Side-chain swaps in a nanobody against a TnsA endonuclease N-terminal domain-containing protein

The target is a TnsA endonuclease N-terminal domain-containing protein from Eubacteriales.

Target sequence: MEKANLKAREYRFFSQKNQKMICLHSEQALAYARYLEDRLWVAAYEACVPLELTDQIDPWGIRPLYFKTAWVSDFHLVYTDGKQAVRELVRLEDLKKQAIIERLELSRRYWMGVAFSHPVEWKVEVVDYKKSL

Starting nanobody, numbered sequentially along the chain: EVQLQASGGGLVQPGGSLRLSCAASGITSNIVGMSWYRQAPGKQREVVATIWINGDTYYQDSVEGRFTISRDMAKNTVYLQMNSLKPEDTAVYFCNALLFSGGLHEYWGQGTQVTVSS

Folding the sequences together gives this model.
Amino acid sequence: MEKANLKAREYRFFSQKNQKMICLHSEQALAYARYLEDRLWVAAYEACVPLELTDQIDPWGIRPLYFKTAWVSDFHLVYTDGKQAVRELVRLEDLKKQAIIERLELSRRYWMGVAFSHPVEWKVEVVDYKKSL
Amino acid sequence: EVQLQASGGGLVQPGGSLRLSCAASGITSNIVGMSWYRQAPGKQREVVATIWINGDTYYQDSVEGRFTISRDMAKNTVYLQMNSLKPEDTAVYFCNALLFSGGLHEYWGQGTQVTVSS
């Protein structure tokens, strides 16, 4: 997934599962949030989740600047049975870009390596985006 | 910081009822779910019931139909009505809150003892 600029276009909608207005920064994120609203097994979620990077994260194969950059993960979910998941959205065309691969690997190391009360299922969601003509 | 205060435990005969309460205080604006867990001697802690912020509920199979989780949004308080109590319900009961604030955070209250005995 391409990392959205926080100054990009904002999309707002009321989340029934979260019982609040949420702010999203791409059409792909908006579409994915609406998908989550319709999943019976998804209880709640947060979008644009800030990463709190520490020196405990293995830096191998990731450019050093990325550890000094403010990142957000796209979605952090909790299922109705209490299990957790993280989803990073990416377009298929972006999967070949080294910069994107390194961002995704940083996210994976962060979520798999950070101590939480419960295991986190980390996955990339490949989203197809058709541009308007 | 979220603080949870559980109460309402006690000693009851089989078939009896108890009502547990858990009051949340501190910063509560991002609580997305509250749960009751229980732990019997020598057993692992297990989820009993959950109420999500949208009102949806979840129950462990062994308590469904006998226990009811509910909430008072104005008081940030969750309740567990326990009916038709059995000796196997004997445990320490814990309140739990889940909250999204730059990630998922979990908070625990102190336990309250429930004893079901003849």

All structures and effects on binding are computed, not measured, and reflect how a structure prediction model judges the interface.

Round 1 swaps Y to S at position 58 in CDR2, and predicted binding is much weaker. The tyrosine only grazes target T80, yet with serine the binder has no reliable pose. So light a contact does not explain so large a loss.

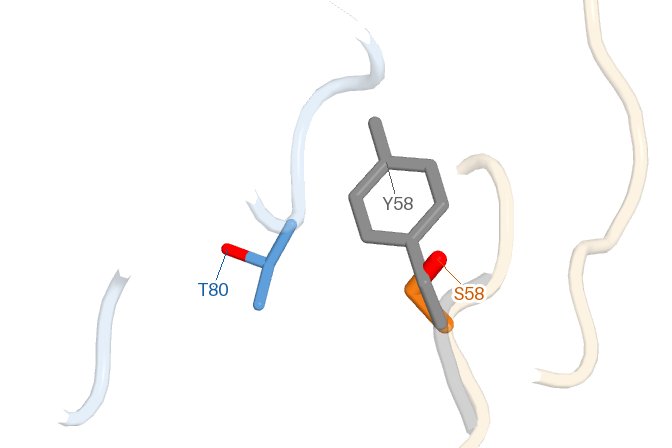
Y to S at position 58 near target T80, with the old side chain gray, the new one orange and target residues blue. Throughout, dashed lines are the polar contacts of just the one model drawn; a bond that most other predictions lack is treated as absent in the text.

Round 2 changes G to N at position 102 and G to R at position 103, both in CDR3. The modelled interface deteriorates sharply. Both glycines hydrogen bond to target E46 through their backbone, and the variant cannot be placed with confidence. The loop may need glycine's flexibility here, though either swap could be responsible.

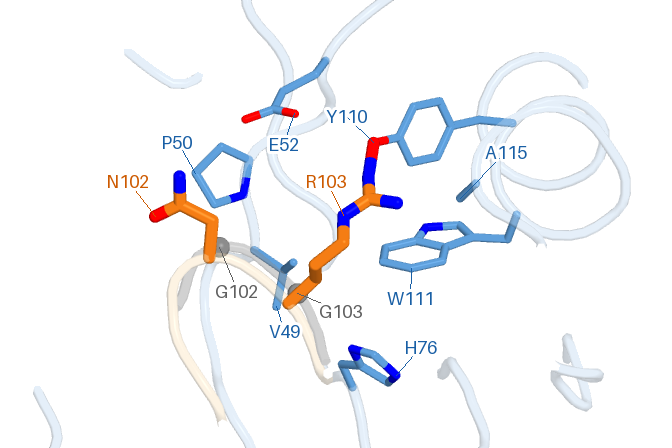
G to N at position 102 and G to R at position 103, with target V49, P50, H76 and W111.

Round 3 swaps L to W at position 104 in CDR3, making predicted binding much weaker. The leucine rests against target Q84, while the tryptophan version finds no dependable pose. Its large, rigid ring may not fit.

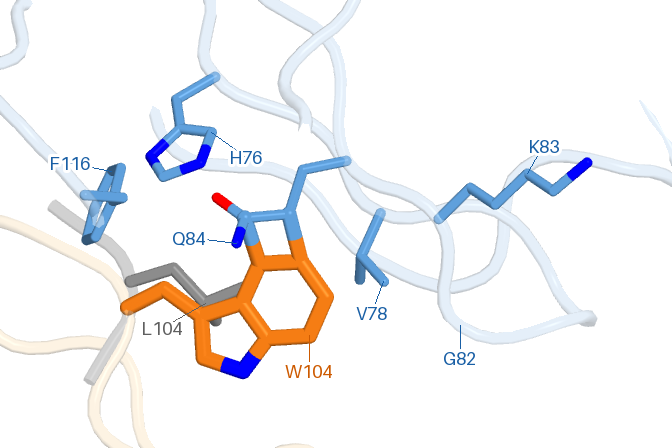
L to W at position 104, with target H76, V78, Q84 and F116.

Round 4 swaps F to T at position 100 in CDR3, and the modelled interface improves greatly. Phenylalanine lies across target strand residues A44, Y45, E46, H76, L77 and V78, whereas threonine packs only against E46. Elsewhere, binder Y58 settles onto target T80 and D81, and binder L98 onto target V78. Binder N54 loses target K17, and binder L104 loses target Q84. A smaller, polar residue plausibly suits the acidic E46 and lets the surrounding loops seat better. This design becomes the current lead.

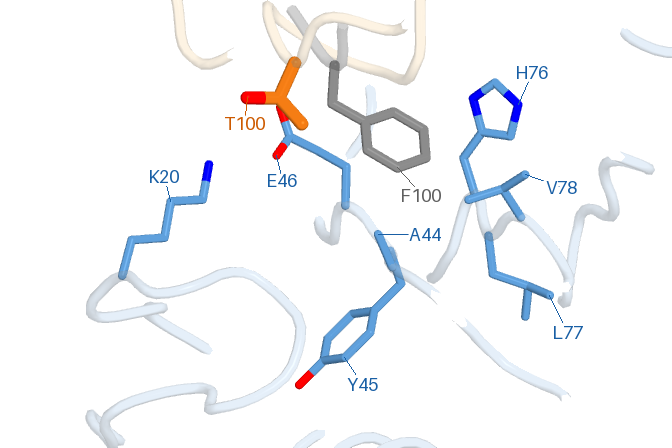
F to T at position 100, with target A44, Y45, E46, H76, L77 and V78.

Round 5 changes I to E at position 53 in CDR2. Predicted binding is far weaker than for the current lead. Isoleucine lies against target N18 and Q19, and with glutamate no trustworthy pose emerges. Although these neighbours are polar, packing a charge against them may cost too much in lost hydration.

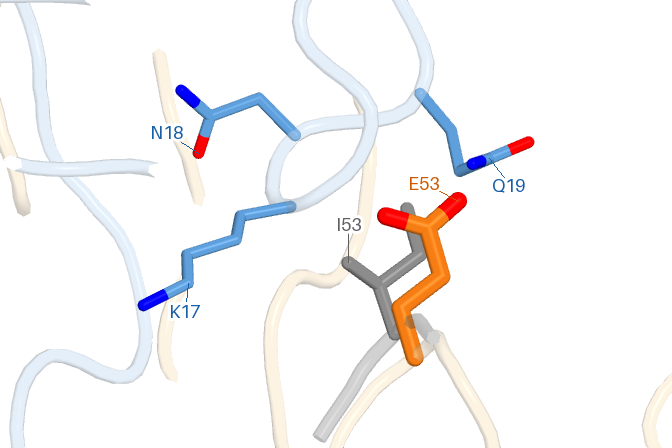
I to E at position 53, with target K17, N18 and Q19.

Round 6 pairs L to K at position 98 with L to K at position 104, and the modelled interface deteriorates. In the current lead, binder L98 meets target V78, while binder L104 nestles against target H76, L77 and V78 and makes a backbone hydrogen bond to H76. After the swaps the pose shifts, leaving K98 against target G82 and K104 without a steady partner.

Binder T100 gains packing with target Y45 and a hydrogen bond to E46, and binder N54 regains target K17. However, binder W52 loses its hydrogen bond to the target T80 backbone, and binder I53 and Y58 come away from target Q19 and T80, respectively. Charged side chains probably suit the patch around V78 poorly, but the two effects cannot be separated.

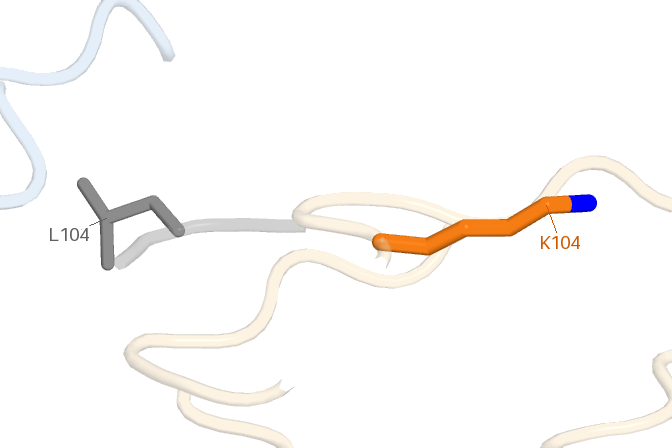
L to K at position 104, with the old binder laid onto the new pose and no target residue near enough to draw.

Round 7 combines I to N at position 53 with E to L at position 106 in CDR3. Predicted binding is much weaker. Beforehand, I53 sits against target N18 and Q19, and E106 just brushes target Q84 and H118; afterwards the binder's placement is uncertain. Losing nonpolar packing at 53 would agree with round 5, although the swap at 106 may also matter.

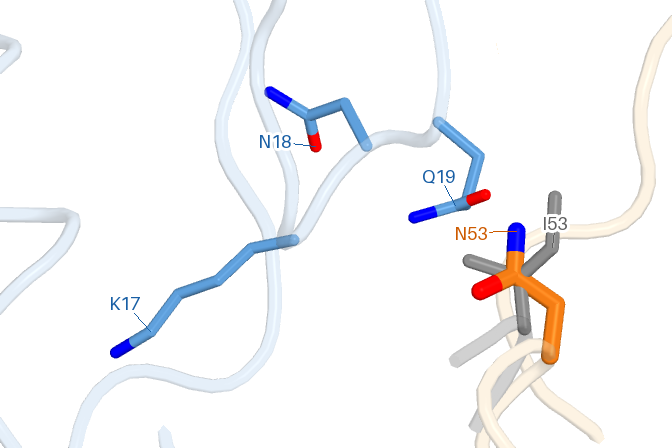
I to N at position 53, with target K17, N18 and Q19.

Round 8 swaps N to D at position 30 in CDR1 and S to R at position 101 in CDR3, and predicted binding is stronger. Where asparagine hardly reaches target K20, aspartate forms a salt bridge with it. Position 101 stays at the fringe of target E46, and binder T100 loses its packing against that residue. The new charge pair is the likelier explanation, but neither swap is tested alone. Both are carried into the current lead.

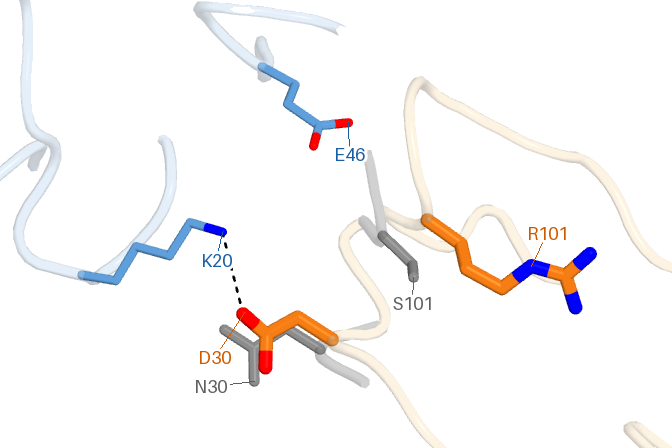
N to D at position 30 and S to R at position 101, with target K20 and E46.

With G to P at position 103 in round 9, the modelled interface deteriorates greatly. Glycine's backbone hydrogen bond to target E46 gives way to proline packing against target V49 and W111. Binder T100 and L104 gain contact with E46, but binder D30 loses its salt bridge to target K20. Proline has no backbone NH to donate and restricts loop shape, which could account for the loss.

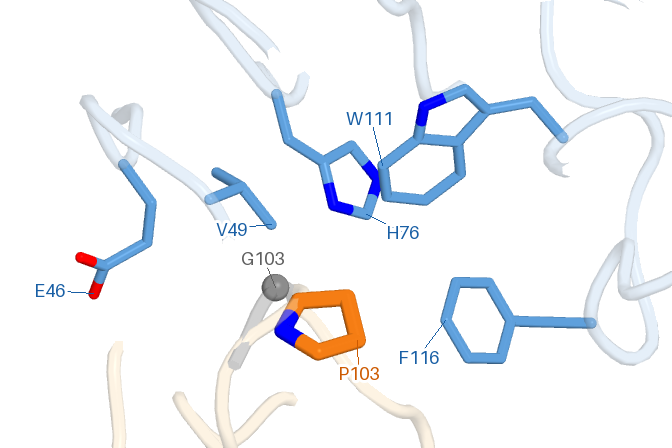
G to P at position 103, with target E46, V49 and W111.

Round 10 swaps I to V at position 53, and predicted binding is essentially unchanged. Valine meets target N18 and Q19 as isoleucine does, suggesting that a branched nonpolar side chain is enough even when one carbon smaller. The current lead keeps isoleucine.

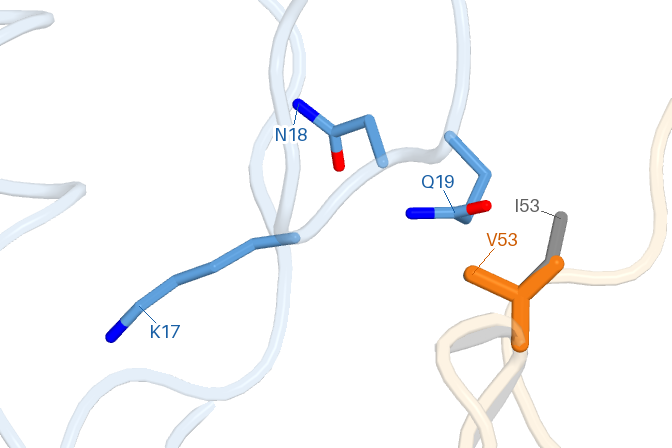
I to V at position 53, with target K17, N18 and Q19.

Round 11 changes Y to V at position 58, and the modelled interface deteriorates sharply. Tyrosine lies against target loop residues T80 and D81, while valine only skims T80. The shorter side chain apparently lacks the ring's reach, as serine may have in round 1.

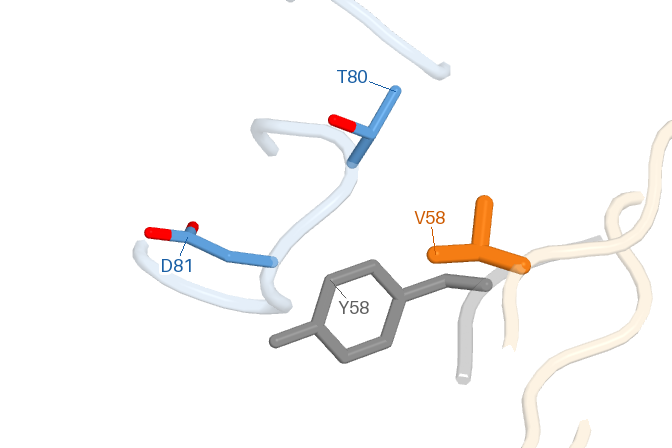
Y to V at position 58, with target T80 and D81.

Round 12 swaps T to H at position 100, and the modelled interface improves. Threonine by now has only glancing contact with target K20 and E46, whereas histidine both packs against E46 and hydrogen bonds to it. Binder D30 adds packing with target K20 and binder E106 gains a hydrogen bond to target H118, while binder V32 eases off target A44. Histidine's polar ring can bond to a carboxylate as phenylalanine's cannot, so polarity may matter more here than small size. H100 joins the current lead.

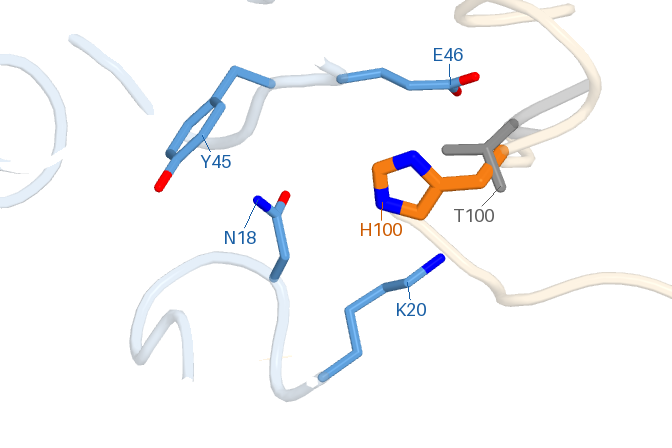
T to H at position 100, with target N18, K20, Y45 and E46.

In round 13, L to Y at position 104 makes predicted binding far weaker. Leucine has its backbone hydrogen bond to target H76 and its seat against H76, L77 and V78, but tyrosine yields no convincing pose. Together with the tryptophan result, this suggests that large aromatic rings fit badly here.

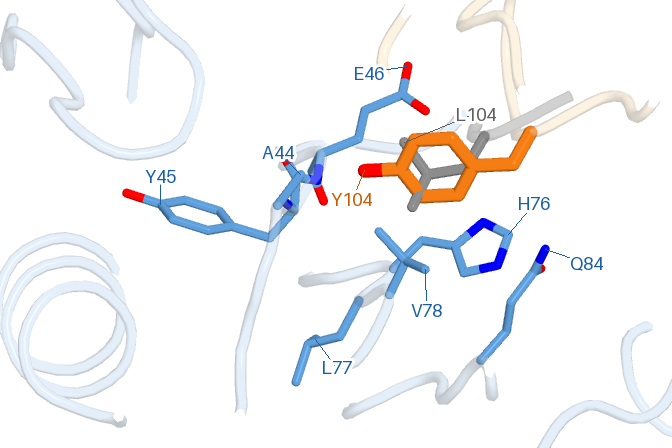
L to Y at position 104, with target E46, H76, L77 and V78.

Round 14 swaps L to D at position 104, and the modelled interface deteriorates severely. The pose shifts, and aspartate leaves the target H76 to V78 stretch to touch F116 and hydrogen bond to S117. Binder H100 picks up target Y45, and binder R101 forms a salt bridge with target E46. Meanwhile binder D30 loses its packing with target K20, and binder Y58 loses target T80 and D81. The new polar contacts seem a poor exchange for leucine's nonpolar fit.

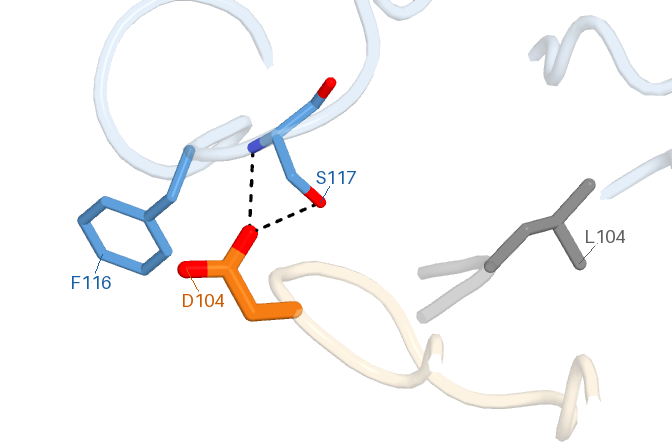
L to D at position 104, with the old binder laid onto the new pose beside target F116 and S117.

Round 15 changes V to M at position 32 in CDR1. Predicted binding is much weaker. Valine sits at the edge of target A44 and V78, whereas methionine reaches target N18. Binder D30 no longer packs against target K20, and binder G102 loses its backbone hydrogen bond to target E46. The longer side chain may nudge both loops out of place.

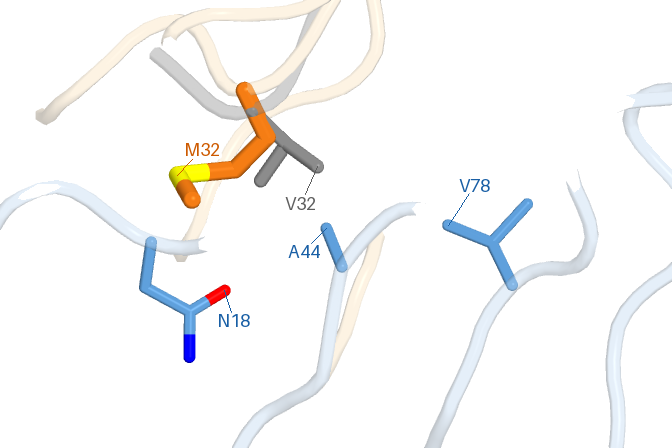
V to M at position 32, with target N18, A44 and V78.

Round 16 pairs Y to L at position 58 with R to S at position 101, and the modelled interface deteriorates greatly. The tyrosine covers target T80 and D81 and the arginine only brushes target E46; the variant has no reliable pose. Earlier swaps at 58 point to the missing ring, though a role for the arginine cannot be excluded.

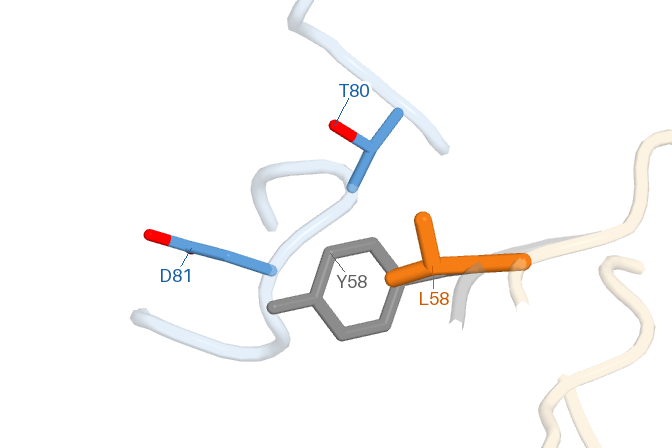
Y to L at position 58, with target T80 and D81.

The best design overall is the lead from round 12, with predicted binding much stronger than at the start and a confidently modelled interface. Its net swaps are N to D at position 30, F to H at position 100 and S to R at position 101.

Final sequence: EVQLQASGGGLVQPGGSLRLSCAASGITSDIVGMSWYRQAPGKQREVVATIWINGDTYYQDSVEGRFTISRDMAKNTVYLQMNSLKPEDTAVYFCNALLHRGGLHEYWGQGTQVTVSS

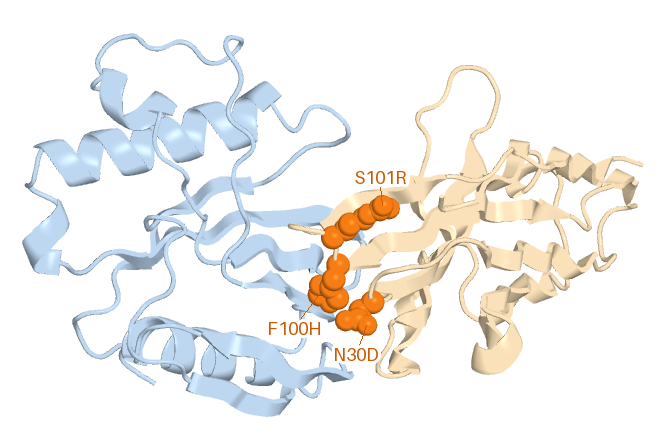
The whole final complex, with the target pale blue, the binder pale orange and side chains that differ from the start as orange spheres.

The predictions favor a binder that meets target E46 with a polar residue at position 100, histidine being the best tried, and with the backbone of glycines at 102 and 103. They favor leucine at 104 against target H76, L77 and V78, tyrosine at 58 against target T80 and D81, and isoleucine or valine at 53 against target N18 and Q19. Aspartate at 30, facing target K20, is favored in combination with arginine at 101. Binder W52, N54, L98 and E106 complete the modelled interface, though none is varied alone.

The predictions disfavor phenylalanine at 100, proline at 103, aromatic or charged residues at 104, smaller side chains at 58, glutamate at 53 and methionine at 32. Across these models, a broad or newly gained contact appears to matter less than a side chain that lets all three loops sit on the target together.